The target is ATP-binding protein from Gammaproteobacteria bacterium, and the binder is a 78-residue minibinder.

Target sequence: MHVTDMVMHIDNKLGEGSRRTVEKTLTGSQGVVHAHFNDRRPHLMLVSYDTDSTSSFEILAQVAKQHLCAERIG
Starting binder sequence: MVDVELLDVLVEPDPEDPSLLLITFTFRVGGEIRVISAKVNKEGFWEVKPSEVAGLSDDELDVVLKKIRREIRRYLAQ

Predicted starting complex, target first:
């Protein structure tokens, strides 16, 4: 296991309930250790993931399956 | 109203990973030139470098990323 972080920008403007749902869905995904929105910058999400199990592009694809537009910025 | 203008777009193969495109955007943001590169995979997912978007306000960042996404979608639709 080799855990690293990424910062994702989600273009969609999400309310608190929707942000909590996205966090739970991503944290349940293979290779994702945890995912948390920055509540003061609600377009930004910190995602910690296992690089042996998944990749940043695979995580972006999973977010797209939730009908969200996202890209990695860090 | 944020002050963001896209001035130029250059598309080339990524020299570091031939499976990716490197798309370089030249913006004017608040009167200053800012160059932002995006690495784009074949499915249309993309990333930018944190150093190149550092210091943008939240509103400026949102507009920049939306303009980048629009240009990437236009290129891939050709």
């Amino acid at each position: 296991m080799h855990v690293t972080d990424m910062v994702m920008h989600i273009d969609n403007k999400l309310g608190e309930g929707s942000r909590r749902t996205v966090e739970k869905t991503l944290t349940g995904s293979q290779g994702v250790v945890h995912a948390h929105f920055n509540d003061r910058r609600p377009h930004l999400m910190l995602v910690s993931y296992d690089t042996d199990s998944t990749s940043s592009f695979e995580i972006l694809a999973q977010v797209a399956k939730q009908h969200l537009c996202a890209e990695r910025i860090g | 109203m944020v002050d963001v203008e896209l001035l130029d777009v250059l598309v080339e193969p990524d020299p570091e990973d031939p499976s990716l495109l490197l798309i370089t955007f030249t913006f004017r943001v608040g009167g200053e030139i800012r160059v932002i590169s995006a690495k784009v995979n074949k499915e249309g997912f993309w990333e930018v470098k944190p150093s190149e978007v550092a210091g943008l306000s939240d509103d400026e960042l949102d507009v920049v990323l939306k303009k980048i996404r629009r240009e990437i979608r236009r290129y891939l639709a050709q």

Every structure and every outcome here is computed, not measured: a structure prediction model expects these effects, and real binding may not follow them.

Problem: Take the starting design as the baseline. What is predicted to happen to binding if we go with L61M?

Solution: It gets weaker, so the baseline stays as it is. L61 sits on the binder's helix 1 and rests against the target's H9. In the variant, M61 keeps only marginal contact with H9 and I73. Elsewhere, the binder's E47 gains a salt bridge with the target's R72, but that doesn't rescue the prediction. Perhaps the longer, more flexible methionine simply fits less well beside H9.

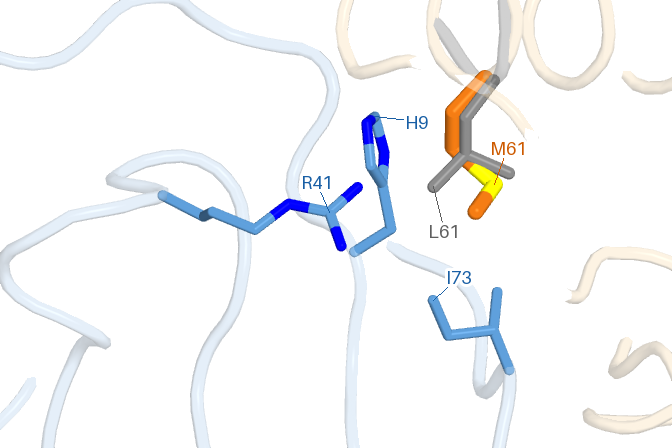
Close-up of L61M with the target's H9, R41 and I73; the old side chain is gray, the new one orange and the target's residues blue. In every panel, a dashed line is a polar contact in that particular model; some don't hold up in repeat predictions, and the text doesn't count them.

Problem: Assuming the L65M variant were built, would it be expected to beat the baseline at binding the target?

Solution: Probably not; it would fall short, and L65 stays. This is the next turn of helix 1, where L65 lies against the target's H9, E71 and I73. M65 touches the same three residues, and binder residue E47 again picks up a salt bridge with R72. On paper nothing is lost, so the contacts don't explain the weaker prediction.

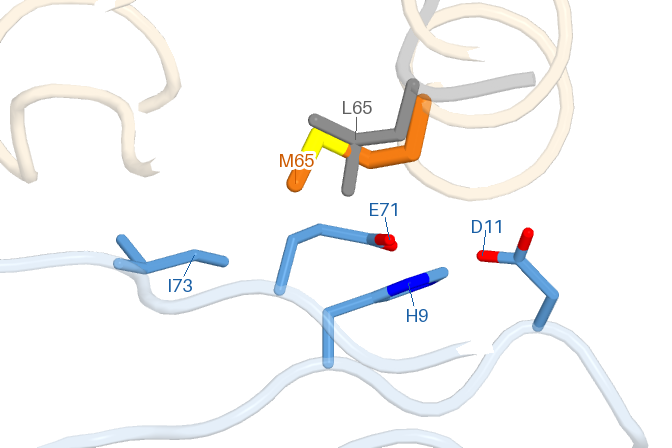
Close-up of L65M with the target's H9, D11, E71 and I73.

Problem: Does the F45A variant weaken or strengthen the predicted association of the binder with the target?

Solution: It does neither, and the baseline is kept. F45 is on strand 4 of the binder, and its ring covers F57, L60, A61 and A64, a greasy patch on a target helix. A45 is far smaller and reaches only F57 and L60. Meanwhile the binder's L20 moves into contact with F57, which may make up for part of the loss.

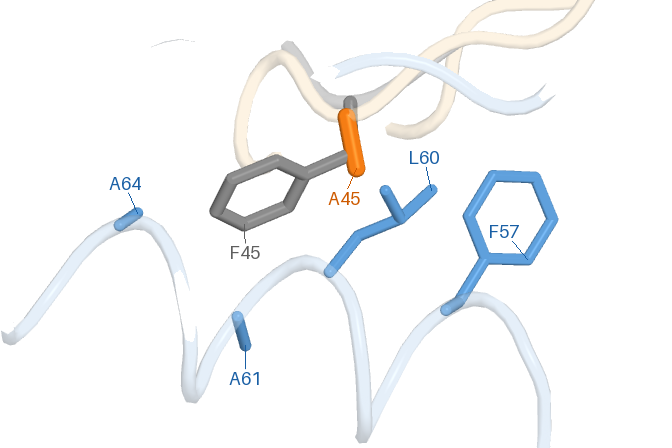
Close-up of F45A with the target's F57, L60, A61 and A64.

Problem: How is predicted binding affected by K49R?

Solution: It isn't, really, and K49 remains in the baseline. This residue is in the loop after strand 4, at the margin of the interface, with only a glancing contact to the target's I73. R49 has the same glancing contact. The edit swaps one positively charged side chain for another where little is being touched, so a flat result is no surprise.

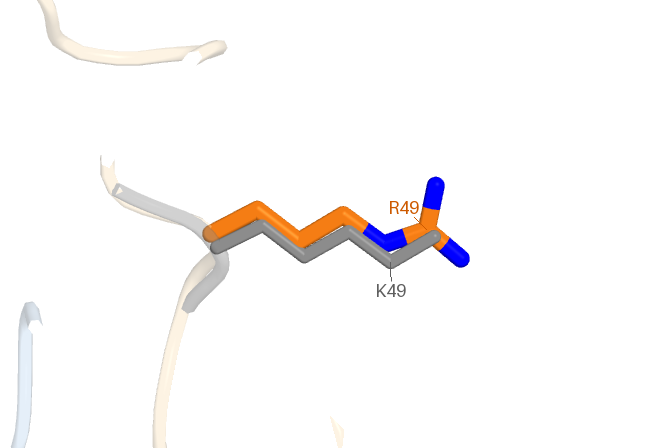
Close-up of K49R, with no target residue close enough to be drawn.

Problem: In what direction, if any, would E47W be expected to move binding to the target?

Solution: Downward, and by a lot; the baseline keeps E47. In the baseline this strand 4 glutamate lies against the target's R72, an acid beside a base. With W47 the model no longer settles on a trustworthy placement of the binder, so there are no new contacts worth reading. A likely reason is that tryptophan gives up the polar, charged group and adds a great deal of bulk.

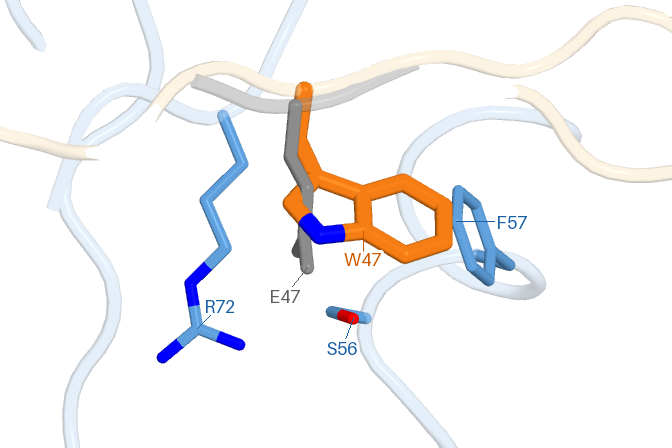
Close-up of E47W, laid onto the earlier design's pose, with the target's S56, F57 and R72.

Problem: Could L65I weaken the predicted interaction with the target?

Solution: Yes, it likely does, and L65 stays in the baseline. We are back on helix 1, at the leucine that touches H9, E71 and I73. I65 keeps H9 and E71 but lets go of I73. Nearby, the binder's K66 loses its contact with the target's D11, while E47 gains one with F57. Isoleucine is just as greasy as leucine, so the difference is probably one of shape.

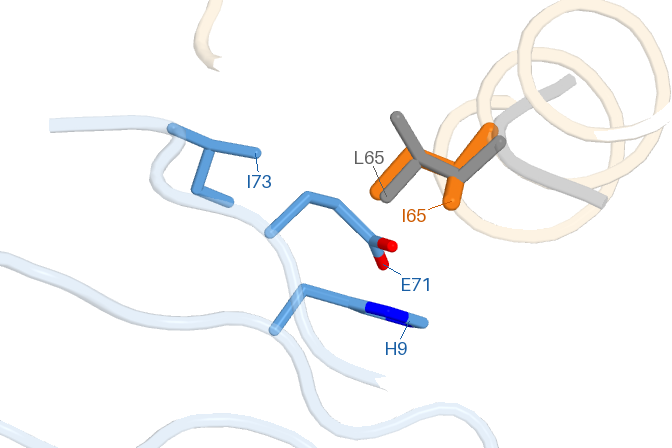
Close-up of L65I with the target's H9, E71 and I73.

Problem: What is predicted to happen to binding if we go with L65A?

Solution: It gets weaker, and the baseline is unchanged. Alanine cuts the side chain down to a stub. Where L65 rests firmly on H9, E71 and I73, A65 only grazes H9, D11 and E71, and I73 is out of reach. The simplest inference is lost size: there is too little side chain left to cover this part of the target.

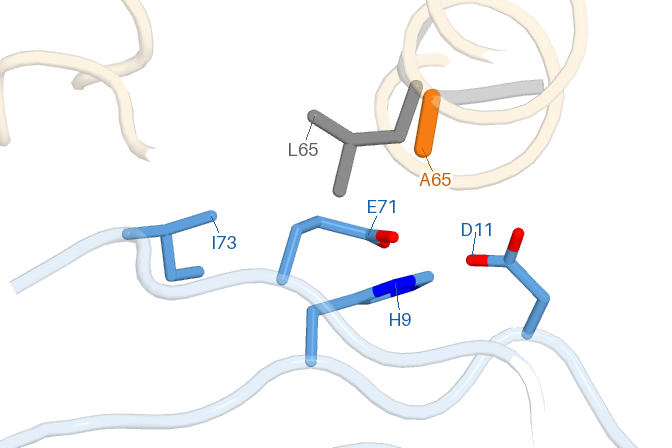
Close-up of L65A with the target's H9, D11, E71 and I73.

Problem: Assuming the F45L variant were built, would it be expected to beat the baseline at binding the target?

Solution: Most likely, yes, and by a wide margin, so F45L is carried forward as the new baseline. L45 still covers F57, L60 and A61 on the target's helix, giving up only A64, and the binder's E47 now touches F57 as well. Leucine stays greasy, as this patch would seem to want, while being less bulky than phenylalanine. Still, the contacts alone don't account for so large a gain.

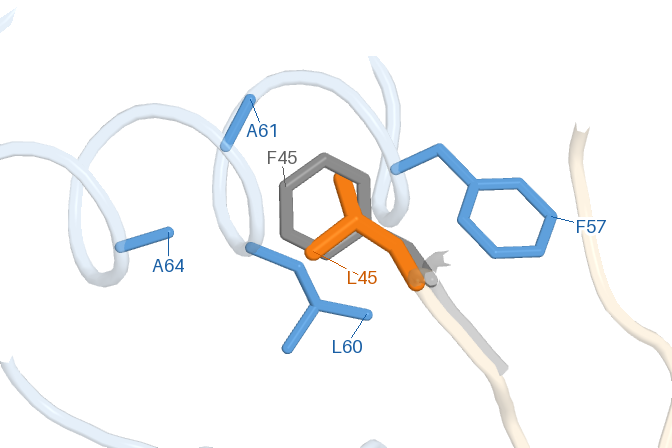
Close-up of F45L with the target's F57, L60, A61 and A64.

Problem: Does the E47Q variant weaken or strengthen the predicted association of the binder with the target?

Solution: It does neither, so the baseline keeps E47. There, the glutamate touches F57 and R72. Q47 touches both too and adds a hydrogen bond to the target's S56, while the binder's L61 loses its contact with H9. Glutamine has nearly the size of glutamate and is still polar, but it carries no charge. The level result suggests that polarity may matter more here than the negative charge.

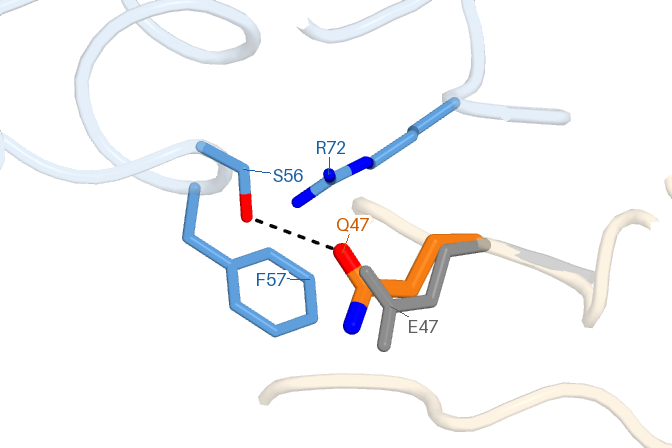
Close-up of E47Q with the target's S56, F57 and R72.

Problem: How is predicted binding affected by D58H?

Solution: Negatively, and D58 stays. This aspartate, on helix 1, forms a salt bridge with the target's R41. H58 still lies against R41 and makes a hydrogen bond to it, but the salt bridge is gone, and the binder's L61 also loses its contact with H9. The likely reason is charge: an acid suits an arginine better than histidine, which is neutral or positive.

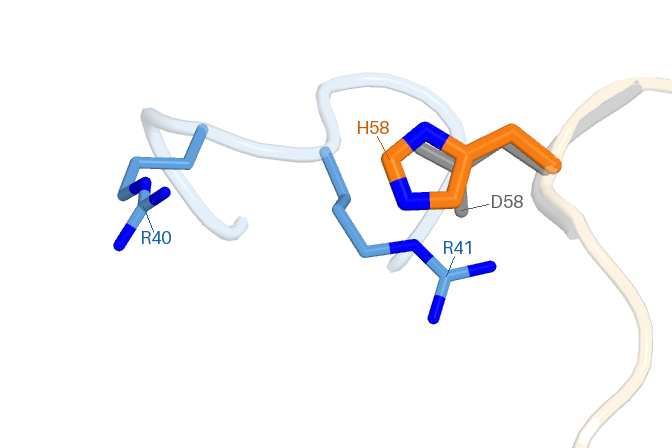
Close-up of D58H with the target's R40 and R41.

Problem: In what direction, if any, would E43L be expected to move binding to the target?

Solution: Upward, and E43L joins F45L in the baseline. What makes this variant curious is its location. Residue 43 is in the loop between strands 3 and 4 of the binder, and neither the glutamate nor the leucine has any lasting contact with the target. The edit trades a charged side chain for a greasy one, but the contacts give no reason for the gain.

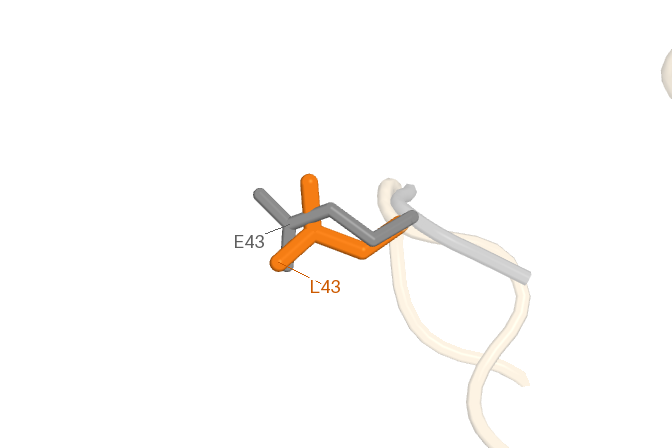
Close-up of E43L, with no target residue close enough to be drawn.

Problem: Could W46H weaken the predicted interaction with the target?

Solution: Yes, it likely does, and the baseline keeps W46. This strand 4 residue lies against the target's E71, while its backbone hydrogen-bonds with the backbone of R72. H46 keeps both and adds a hydrogen bond to E71, and the binder's E47 gains one to S56. Against that, V48 loses I73 and L61 loses H9. Those two lost greasy contacts may outweigh the new polar ones.

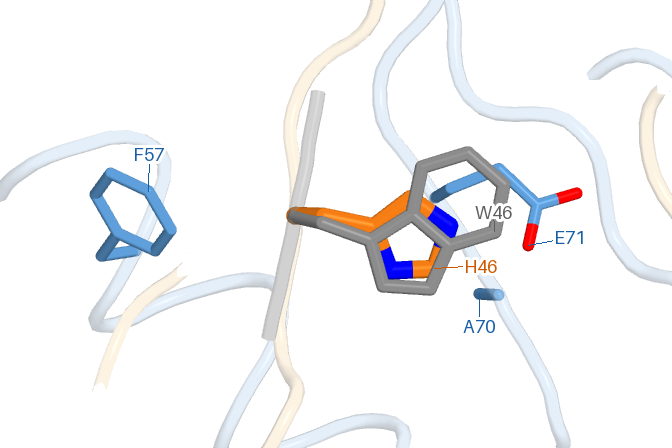
Close-up of W46H with the target's F57, A70 and E71.

Problem: What is predicted to happen to binding if we go with W46F?

Solution: It improves, and W46F is carried forward along with F45L and E43L. F46 still lies against E71, and the backbone pairing with R72 is intact. The binder's E47 gains a hydrogen bond to S56, and this time no contact is lost elsewhere. Phenylalanine is smaller than tryptophan but, unlike histidine, remains a greasy aromatic, which may be what suits this position.

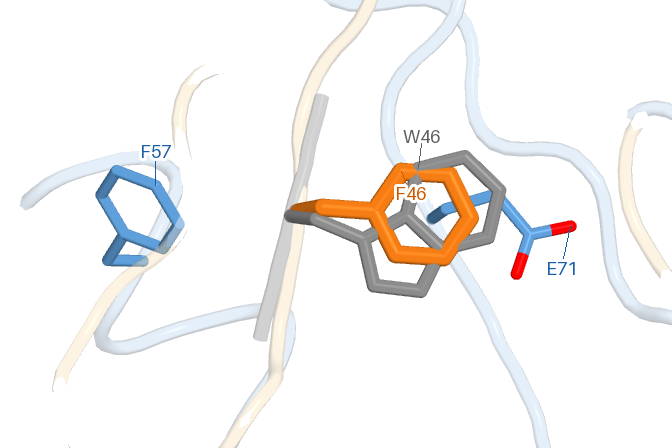
Close-up of W46F with the target's F57 and E71.

Problem: Assuming the S51R variant were built, would it be expected to beat the baseline at binding the target?

Solution: Probably not; they'd be about even, and the baseline keeps S51. The residue is in the loop leading toward helix 1, and it has no lasting contact with the target. R51 is much longer and positively charged, yet it finds no steady partner either. With nothing gained or lost at the interface, a flat prediction makes sense.

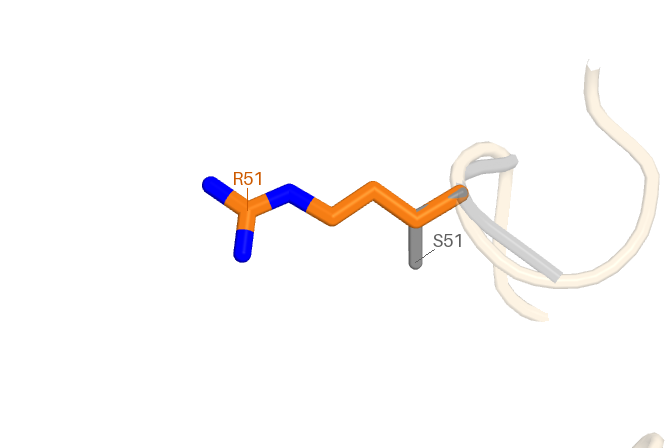
Close-up of S51R, with no target residue close enough to be drawn.

Problem: Does the E47V variant weaken or strengthen the predicted association of the binder with the target?

Solution: It weakens it, severely, and E47 stays. In the baseline the glutamate hydrogen-bonds to S56 and touches F57 and R72; V47 keeps only R72. Around it, V48 gains a backbone hydrogen bond with G74, and L61 gains I73 just as L65 loses it. Valine cannot offer a polar group to S56, which probably hurts, and the bulkier but equally nonpolar-leaning W47 fares badly too.

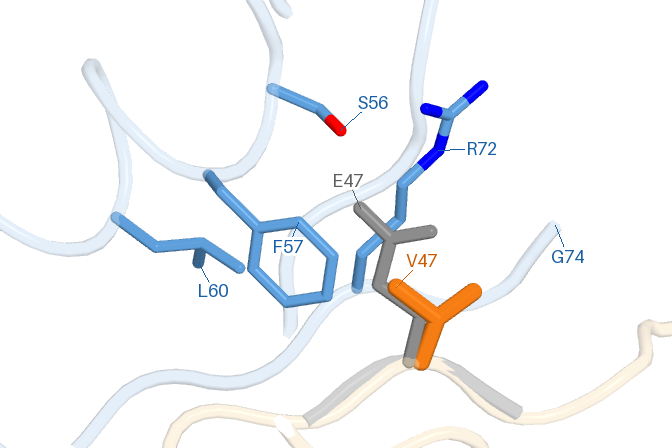
Close-up of E47V with the target's S56, F57, L60, R72 and G74.

Problem: How is predicted binding affected by N41F?

Solution: Negatively, and strongly so; N41 remains in the baseline. This strand 3 asparagine touches the target's F57, and so does F41. The trouble shows up among its neighbors: L20 loses F57, and E47 loses both F57 and its hydrogen bond to S56. K42 gains contact with F57, and D58 now lies against R41. Perhaps the large ring crowds out the side chains that shared F57.

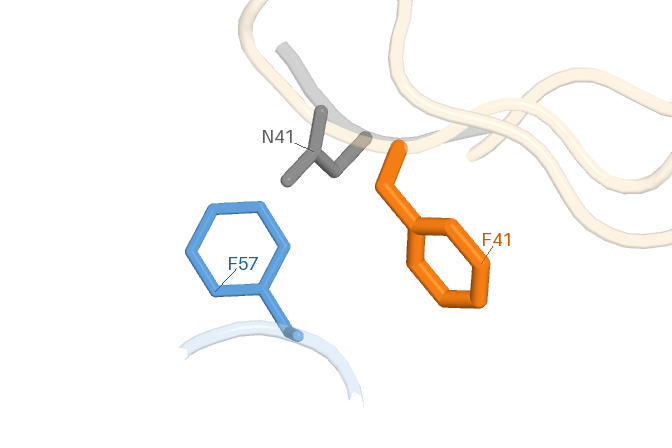
Close-up of N41F with the target's F57.

Problem: In what direction, if any, would R73W be expected to move binding to the target?

Solution: No direction; it stays put, and so does R73. This position is toward the end of helix 1, where the arginine only grazes the target's C69. W73 makes a fuller contact with C69, yet the prediction doesn't move. The added contact may be too peripheral to count for much.

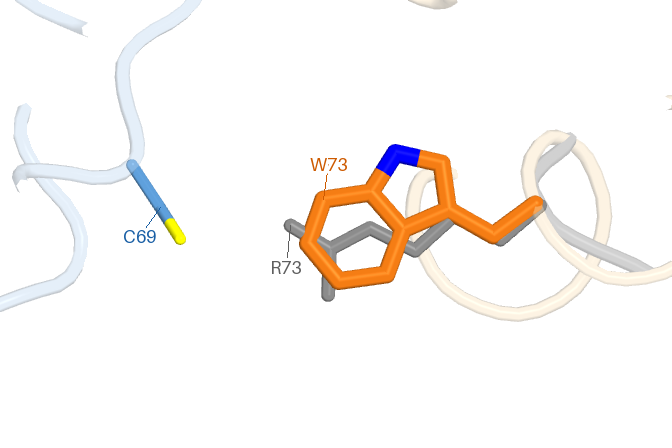
Close-up of R73W with the target's C69.

Problem: Could V48S weaken the predicted interaction with the target?

Solution: Yes, it likely weakens it a great deal, and V48 is kept. The valine sits just after strand 4, where its backbone hydrogen-bonds with that of R72 and its side chain lies against I73. S48 keeps the backbone bond but loses I73. Serine is small and polar, so the likely cost is the greasy contact.

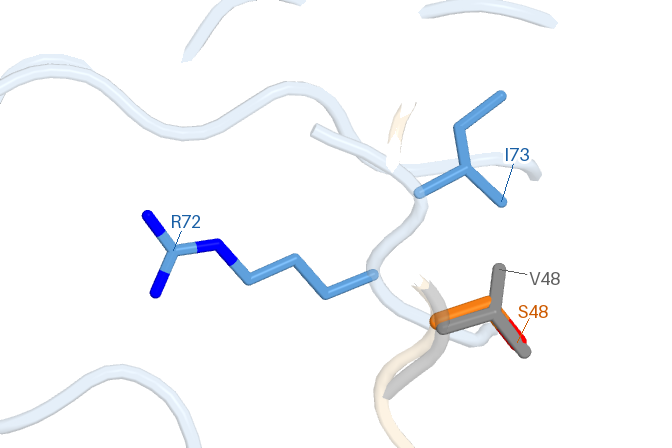
Close-up of V48S with the target's R72 and I73.

The best design overall therefore carries F45L, E43L and W46F, and it is predicted to bind far better than the starting one.

Final binder sequence: MVDVELLDVLVEPDPEDPSLLLITFTFRVGGEIRVISAKVNKLGLFEVKPSEVAGLSDDELDVVLKKIRREIRRYLAQ

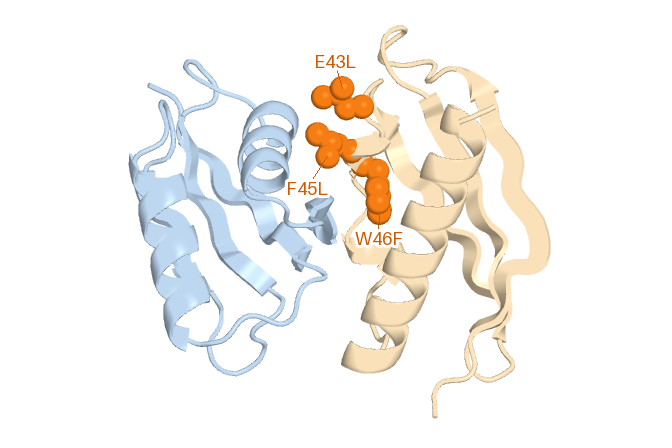
The whole final complex, with the target in pale blue, the binder in pale orange, and the side chains that differ from the start as orange spheres.

So what does this target want from a binder, as far as the predictions go? Along strand 4 and just beyond it, they favor a medium-sized greasy side chain at 45, facing F57, L60 and A61: leucine does far better than phenylalanine, and alanine merely matches phenylalanine. At 46, beside E71, they favor phenylalanine over tryptophan, and tryptophan over histidine. At 47 they favor a polar side chain that can reach S56 and R72; glutamate and glutamine come out level, while tryptophan and valine are much worse. At 48 they favor valine against I73, not serine.

On helix 1, leucine is favored at 61 and 65, near H9 and I73. Methionine falls short at both, and isoleucine and alanine do at 65. An acid is favored at 58, opposite R41. K66 and R69 pair with the acidic D11 in the final model, which makes sense by charge, though no variant tests them.

On strand 3, N41 is better left alone than replaced by phenylalanine, which appears to disturb its neighbors around F57. Positions 49, 51 and 73 seem tolerant of the single edit tried at each. E43L helps for reasons the contacts don't show, so it is a result to note more than a rule to reuse.

The things to avoid, then, are nonpolar side chains at 47, a polar one at 48, and extra bulk at 41. A new contact is also no guarantee: several variants gain one and are still predicted to bind no better, or worse.